# Fitting an antibody to phosphoribosylpyrophosphate synthetase

A surface that mixes charged and greasy side chains poses a chemical problem: an antibody must cover the hydrophobic parts without leaving polar groups buried and unpartnered. Here that surface belonged to a sequence from Marinilabiliaceae phosphoribosylpyrophosphate synthetase. All structures and outcomes came from computation, with no experimental measurement.

The target: MDTLSEAINTLIKEGFDENFRATEECVEALSSKKKYAPDALTIVKSYRFEGPTDPADEMVCFAIKANDGIKGTLVMSFNSEHSQAIETIQKIPGRI

The starting Fv: VH: QVQLKESGPGLVAPSQSLSITCTVSGFSLTSYSVNWIRQPPGKGLEWLGMIGKGGGALYNSALKSRLSITKDNSKSQVFLKMNSLQTDDTARYYCARRKGLENGQSALAYWGQGTLVTVSA VL: DIQMTQTTSSLSASLGDRVTISCRASHDIYGLLNWYQQKPDGTLKLLIYYADELASGVPSRFSGSGSGTDYSLTISNLEQEDVATYFCQQDLGLPLTFGGGTKLEIK

Predicted complex (target, then binder):
């Protein structure tokens, strides 16, 4: 999926180089291991992609800024049981 | 040039099954998924489901027990089947394809003209 | 499921007017919102994607705006060909869901 890779590469160049994962309780930065409440984060950009094979492989890439200045991405997929906790993602405020 | 066209039975009796064919041209079913949407007369649009590039299907959960979406890549055809029809299944049925993936924003850019299906005794 | 609401079901305006059609999502959809035009013959056409991006071939008098849960479609300098029903649609999650539509008529 070249368009997802292009979006991630662009975001990395803009300083969004952390990787976030949503659990049922919080959002974790995978490199630093820091944990954030959803309201400590802001989704500042979103990209939607079709999946490579099946409809459940559709994805959204979120660019996220934390209140401590850390920036990163979070990729949400509908097909993975080990992907993101969608209810926690939905608590993250969007930018106005 | 991307085109989609639905072909259906027009009139169907209650309790019977609906079969609609979406014939596509200008693109390969191995490269794009296809969505099904319906619109009851005078009402809004309801997404029914989709079939992916690899042939897996996903359905609106409200209708999942009655729906089947399949395709034949070599014939450029996508098939919608709905069982146990009732009069409130009367609607115009559309197939649609998403916009190309250049920038990661994708919406339903290509629509068939739709085919009216009336469920009546 | 994400519910999309268009509270105005019909709207009447004059040629040359500026009209705004509103759409609200039950959850933040992060700008993943599309607008479609349905002509009286049932033909559907994409107008706006990603809340504010104009689809190819769509006149610049159409524009989209909004964020979070609240989105709008604006038609400036209304023309006779704009007689149609307008639907918003969220693209954050499956099932894809549409607003109930806003029918636009010319007085």
């Amino acid at each position: 999926m070249d368009t997802l890779s292009e979006a991630i590469n662009t975001l990395i160049k803009e300083g969004f180089d952390e990787n976030f994962r949503a659990t049922e309780e919080c959002v974790e930065a995978l490199s630093s291991k820091k944990k954030y409440a959803p309201d400590a984060l802001t989704i500042v950009k979103s990209y939607r992609f079709e999946g490579p094979t099946d409809p459940a492989d559709e994805m959204v890439c979120f660019a996220i800024k934390a209140n401590d200045g850390i920036k990163g991405t979070l990729v949400m997929s509908f097909n993975s049981e080990h992907s993101q906790a969608i209810e926690t993602i939905q608590k993250i405020p969007g930018r106005i | 040039q991307v085109q989609l066209k639905e072909s259906g039975p027009g009139l169907v009796a209650p309790s019977q099954s609906l079969s609609i064919t979406c014939t596509v041209s200008g693109f390969s079913l191995t490269s794009y998924s296809v969505n099904w949407i319906r619109q009851p007369p005078g009402k809004g649009l309801e997404w029914l489901g989709m079939i992916g590039k690899g042939g897996g299907a996903l359905y609106n959960s409200a209708l999942k027990s009655r729906l089947s979406i399949t395709k034949d890549n070599s014939k450029s055809q996508v098939f919608l089947k709905m069982n146990s029809l009732q009069t409130d299944d009367t609607a115009r049925y559309y197939c649609a394809r998403r916009k190309g993936l250049e920038n990661g924003q994708s919406a339903l850019a290509y629509w068939g003209q739709g085919t009216l299906v009336t469920v009546s005794a | 499921d994400i519910q999309m609401t268009q509270t105005t079901s019909s709207l009447s305006a004059s040629l040359g007017d500026r009209v705004t059609i509103s759409c609200r999502a039950s959850h933040d959809i992060y700008g993943l919102l599309n607008w479609y035009q349905q002509k009286p013959d049932g033909t559907l056409k994409l107008l706006i994607y990603y809340a504010d991006e104009l689809a190819s071939g769509v006149p610049s008098r159409f524009s989209g705006s909004g964020s979070g849960t609240d989105y709008s479609l604006t038609i400036s300098n209304l023309e006779q060909e704009d007689v149609a029903t307008y639907f918003c649609q969220q693209d954050l999650g499956l099932p894809l869901t549409f607003g109930g539509g806003t029918k636009l008529e010319i007085k």

Numbering runs sequentially along each chain. Antibody residues are marked VH or VL, and unmarked residues are the target's. Each variant was built on, and compared with, the best design so far.

## The antibody's loops

VH L58I + VL D28H + VL L32N was predicted to weaken the interaction. Neither it nor the starting design settled into a reliable pose, so no contacts could explain the difference.

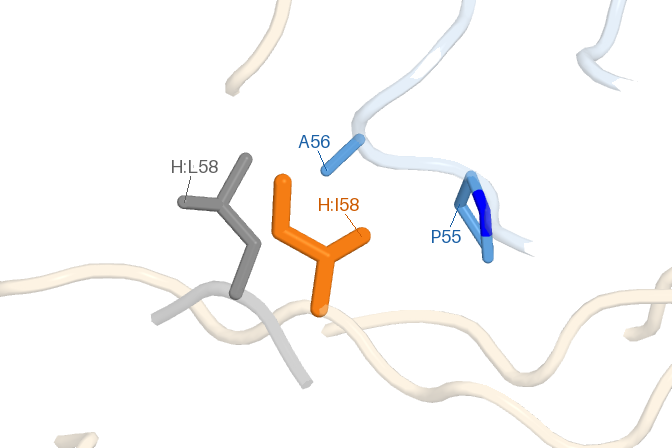
VH L58I near target P55 and A56, with the old side chain gray, the new one orange and the target's residues blue. Throughout, dashed lines are the polar contacts of just the one model drawn; a bond that most other predictions lack is treated as absent in the text.

VH R98Y + VH E102Q + VL L32F looked like a step backward in the model. It traded charges for neutral groups and added aromatic bulk, but its placement remained uncertain.

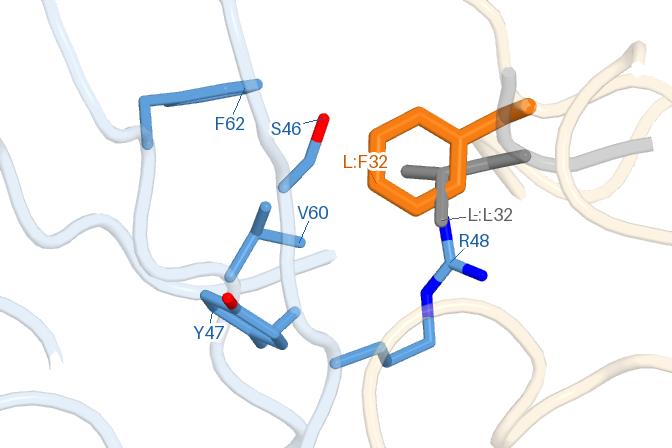
VL L32F near target S46, R48, V60 and F62.

VH G104S + VH S106V + VL L92H hurt predicted binding. Again there was no trustworthy complex to interpret.

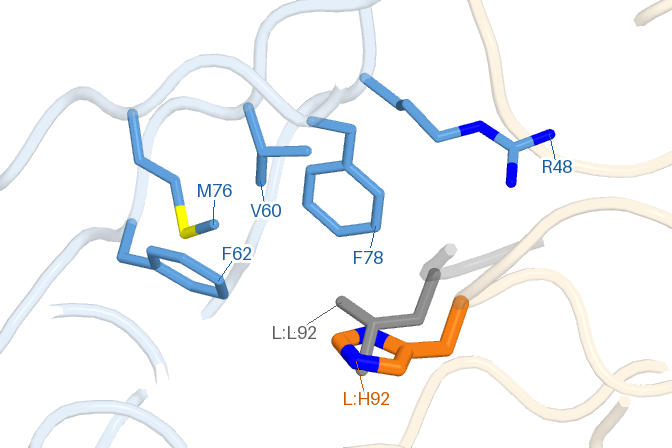
VL L92H near target R48, F62 and M76.

For VH S33H + VL Y50H, the computed consequence was a gain, and both replacements were kept. A credible pose emerged, with VH H33 against E50, D54 and E58, and VL H50 hydrogen-bonded to the S46 backbone. Histidine offers a flat ring and hydrogen-bond donors, plausibly suiting that acidic loop, though neither replacement was tested alone.

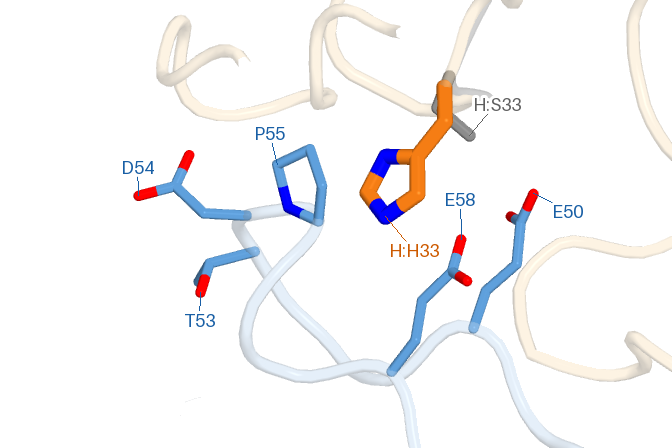
VH S33H near target E50, D54 and E58.

## The acidic loop and the neighboring strands

VH G52A + VH G54S + VL Y30W lost predicted strength. VL W30 still covered I43 and F62 and reached M76, but lacked the tyrosine's hydrogen bond to the I92 backbone. Across the interface, VH A52 pressed on P55, while VH H33 and VH M50 lost touch with E58. Adding side chains to the glycines may have crowded this loop.

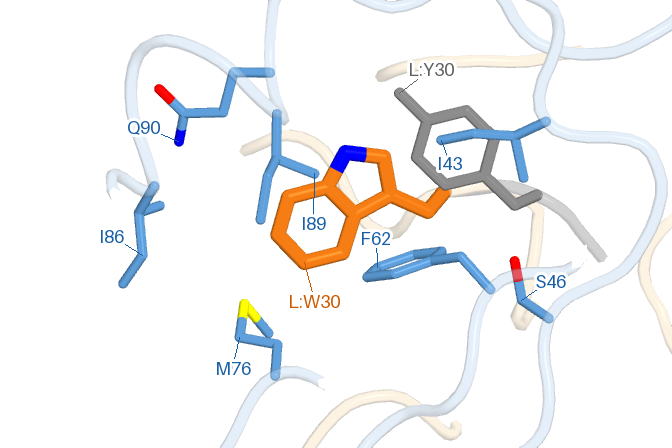
VL Y30W near target I43, F62 and M76.

VH Y32H + VH L58A + VH N103I looked like a modelled improvement and became the best design so far. VH N103 had only grazed M1 and D2, whereas isoleucine settled against A7, T10, Y47 and F49, a largely nonpolar patch suited to a branched hydrocarbon. VH A58 still met P55, and VH H32 brushed E50. VH K53 and VH Q105 also gained contact with E50, although VL H50 lost its bond to S46.

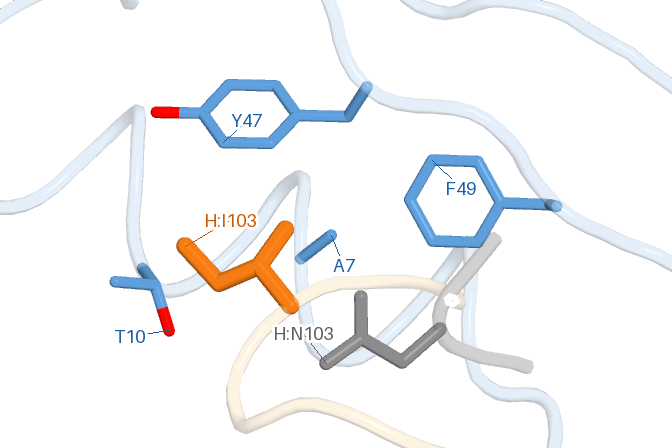
VH N103I near target A7, T10, Y47 and F49, with the old binder laid onto the new pose.

VH R98N + VL Y30H badly hurt predicted binding, and the pose became unreliable. VH R98 had rested against E50, despite the nearby positive charge of R48. VL Y30 had covered I43 and F62 while hydrogen-bonding to the backbone of I89, Q90 and I92. The shorter replacements may have been unable to span those distances.

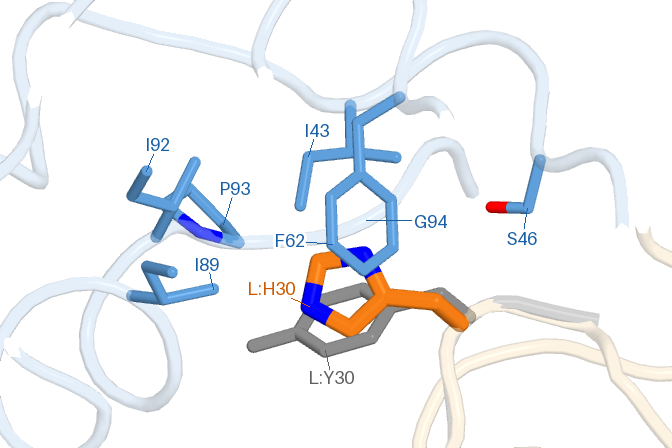
VL Y30H near target I43, F62 and I92, with the variant laid onto the earlier design's pose.

VH G100R + VL I29V + VL H50Y brought a computed gain and was carried forward. VH R100 reached acidic D2, where glycine had made no lasting contact. The restored VL Y50 lay against K45 and hydrogen-bonded to the S46 backbone, which histidine had by then only skimmed. VL V29, like the isoleucine before it, made no steady contact. The earlier gain therefore need not have reflected any preference for histidine at VL 50.

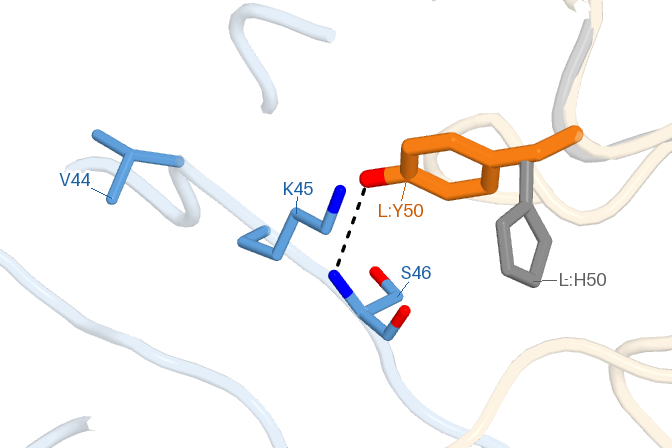
VL H50Y near target V44, K45 and S46.

VH G54L + VH G104Y + VL Y30A lost a great deal of predicted strength, and the antibody adopted a different pose. The glycines' backbone bonds, from VH G54 to T53 and from VH G104 to D2 and R48, disappeared. VL A30 left the I43 and F62 patch altogether. Filling tight spaces while removing a large anchor could explain the move.

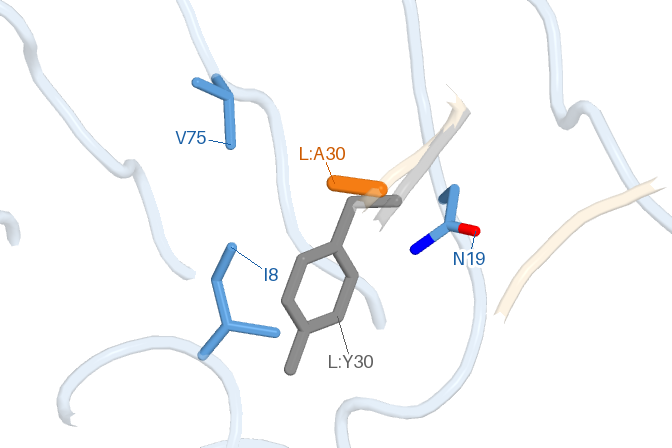
VL Y30A near target I8, N19 and V75, with the old binder laid onto the new pose.

## Around R48 and the hydrophobic face

VL L32V + VL Y50H + VL D91P looked like a large step backward in the model. Proline gave up the salt bridge and backbone hydrogen bond that VL D91 had made with R48. The shorter VL V32 lost V60, and VL H50 met Y47 in place of K45 and S46. A new salt bridge between VH R98 and E58 evidently did not compensate.

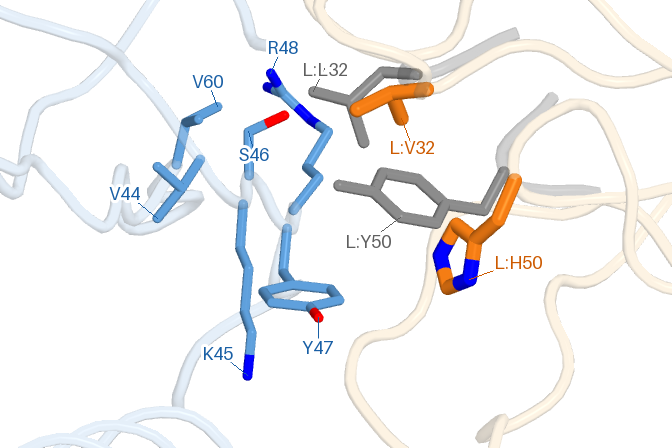
VL Y50H and VL L32V near target K45, S46, Y47 and V60.

VH S31D + VH A107G + VL G93L helped predicted binding, and all three replacements were kept. VL G93 had hardly reached R48 and F78, while leucine lay against M76 and I86. Burying those greasy side chains was the likeliest benefit, since VH D31 only brushed E50 and VH G107 made no steady contact. The variant also lost VH G104's backbone bonds to D2 and R48.

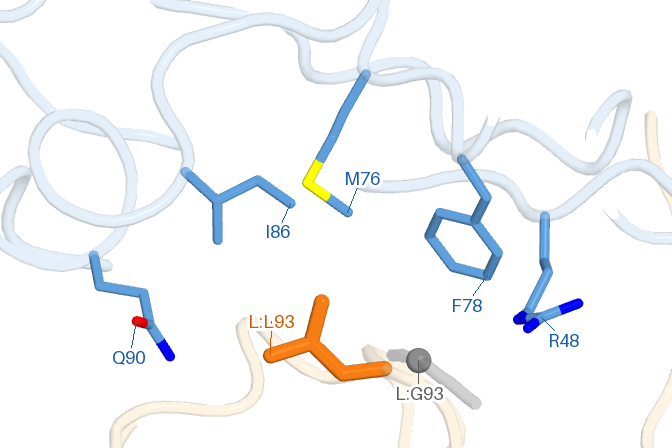
VL G93L near target M76, F78 and I86.

## The rim and its backbone

For VH A58M + VH R100V, the computed result was essentially no difference, so the best design so far stood. Methionine added contact with A56 beside P55, while valine touched D2 without the salt bridge that arginine had by now formed. Either the effects offset each other or neither mattered much.

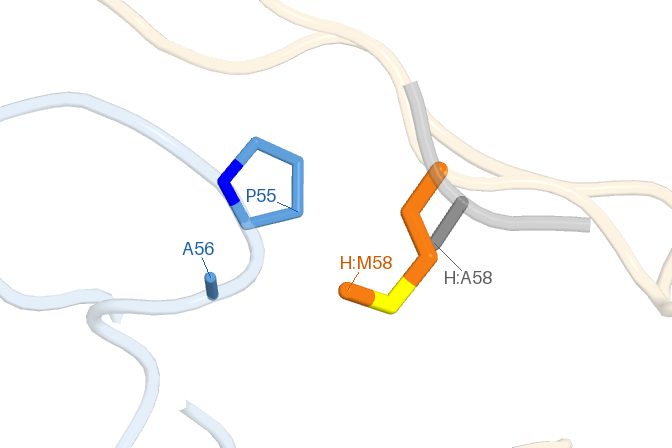
VH A58M near target P55 and A56.

VH H33S + VH A58L + VH R100H weakened the predicted interaction. Serine kept a backbone hydrogen bond to E50 but lost the ring's packing against E50 and E58. VH H100 left D2, VH L58 still met P55, and VH K53 lost its salt bridge to E50. Together with the earlier gain on introducing VH H33, this suggested that the ring helped organize the acidic loop contacts.

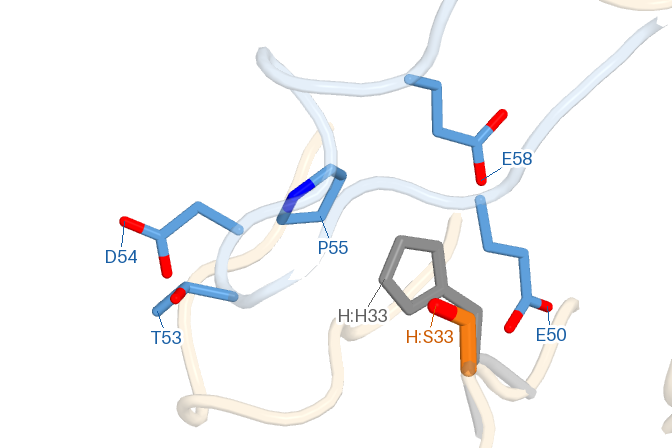
VH H33S near target E50, D54 and E58.

VH D31S + VL D28T + VL Y30K looked like a wash in the model and was not kept. Lysine preserved the packing on I43 and F62 and the hydrogen bonds to the Q90 and I92 backbone, so a long chain with a donor tip could apparently stand in for tyrosine. VL T28 met Q90 where aspartate had bonded to G94, and VH 31 stayed marginal. New bonds to R95, including a salt bridge from VL D52, may have masked a cost.

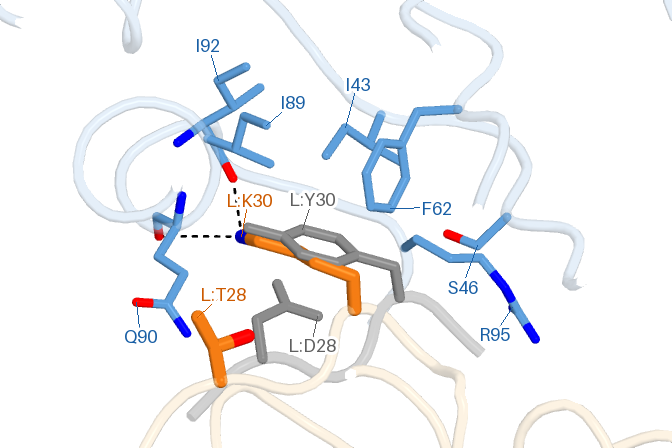
VL Y30K and VL D28T near target I43, F62, Q90 and I92.

## The loops facing P55 and F78

VL Y50E + VL D91Q + VL L94R severely hurt predicted binding. VL E50 abandoned the tyrosine's contacts with Y47 and R48. VL Q91 still touched R48 but could not pair with its charge. VL R94 kept contact with F78 and gained a salt bridge to E58, yet also placed a positive charge beside R48, which was probably costly with the aspartate gone.

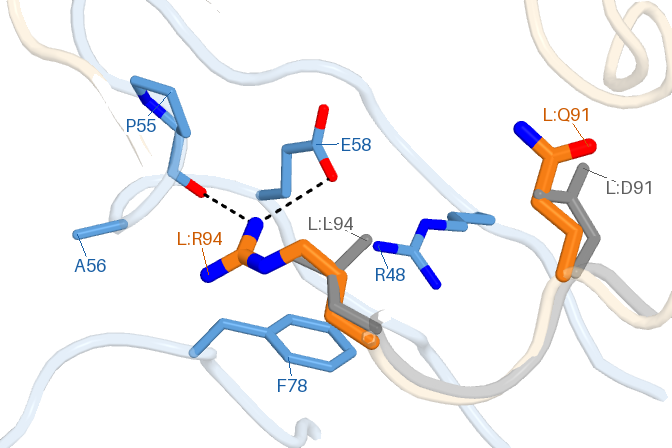
VL L94R and VL D91Q near target R48, E58 and F78.

VH G52D + VH G104H + VL L94F produced a large computed loss. VH D52 pressed against P55, which glycine had only skimmed, and neighboring VH K53 lost its salt bridge to E50 and backbone bond to T53. VL F94 moved from F78 to E58. VH H104 added packing on Y47 and F49, but the extra contact did not rescue the variant.

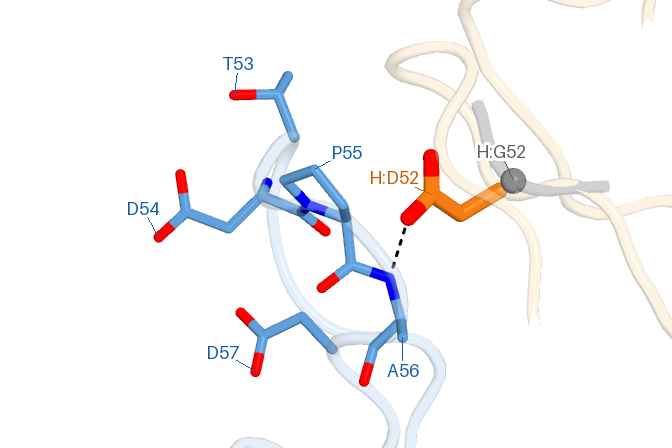
VH G52D near target T53, D54 and P55.

VH G52D + VL L92F + VL L93F also lost much of the predicted strength. The phenylalanines stayed on the hydrophobic face, VL F92 on F62 and M76, and VL F93 on F78 and I86. VH D52, however, sat near the like-charged D54, and VH K53 again lost the same bonds. That repetition pointed to VH G52D, without clearing the larger rings.

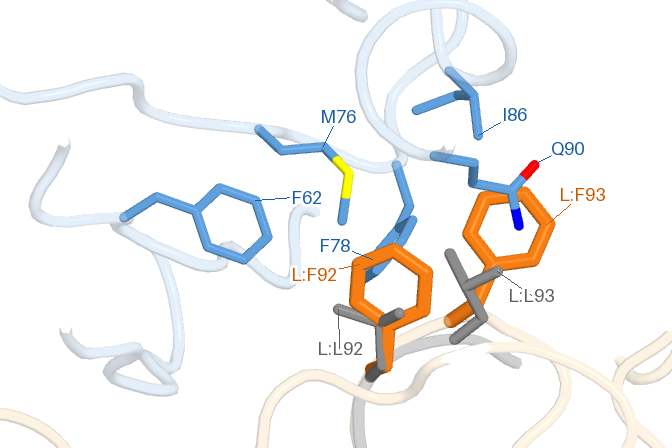
VL L92F and VL L93F near target F62, M76, F78 and I86.

## What the target wants

The best design overall came from the VH S31D + VH A107G + VL G93L variant. It had a confidently modelled interface and was predicted to bind far better than the start.

Its sequences: VH: QVQLKESGPGLVAPSQSLSITCTVSGFSLTDHHVNWIRQPPGKGLEWLGMIGKGGGAAYNSALKSRLSITKDNSKSQVFLKMNSLQTDDTARYYCARRKRLEIGQSGLAYWGQGTLVTVSA VL: DIQMTQTTSSLSASLGDRVTISCRASHDVYGLLNWYQQKPDGTLKLLIYYADELASGVPSRFSGSGSGTDYSLTISNLEQEDVATYFCQQDLLLPLTFGGGTKLEIK

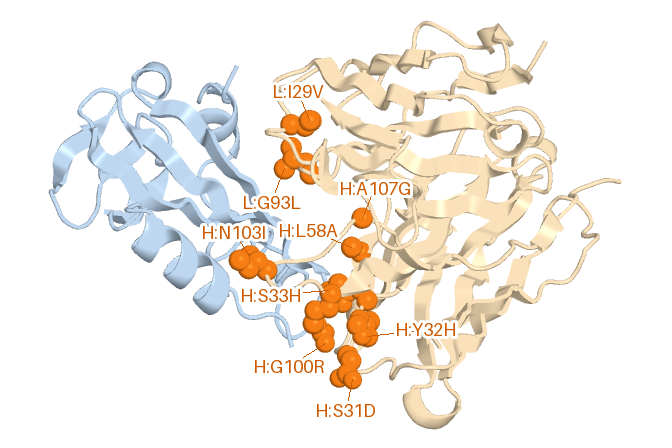
The whole final complex, with the target pale blue, the binder pale orange and side chains that differ from the start as orange spheres.

The predictions favor meeting the acidic loop around E50 with histidine at VH 33, lysine at VH 53 and hydrogen bonding from VH Q105. They favor aspartate at VL 91 opposite R48, and tyrosine at VL 50 along the same strand.

On the nonpolar patches, they favor aliphatic side chains: VH I103 against A7 and Y47, VL L32 against V60, and VL L92, L93 and L94 across F62, M76, I86 and F78. VL 30 appears to need a long side chain that covers I43 and F62 and donates hydrogen bonds to the backbone beyond, as tyrosine and lysine did. VH 31, 58 and 100 look more forgiving.

The predictions argue against replacing the glycines at VH 52, 54 and 104, especially with an acid near D54, and against shortening VL 30 or removing R48's charge partner. Because replacements always came in groups, each of these preferences remains an inference.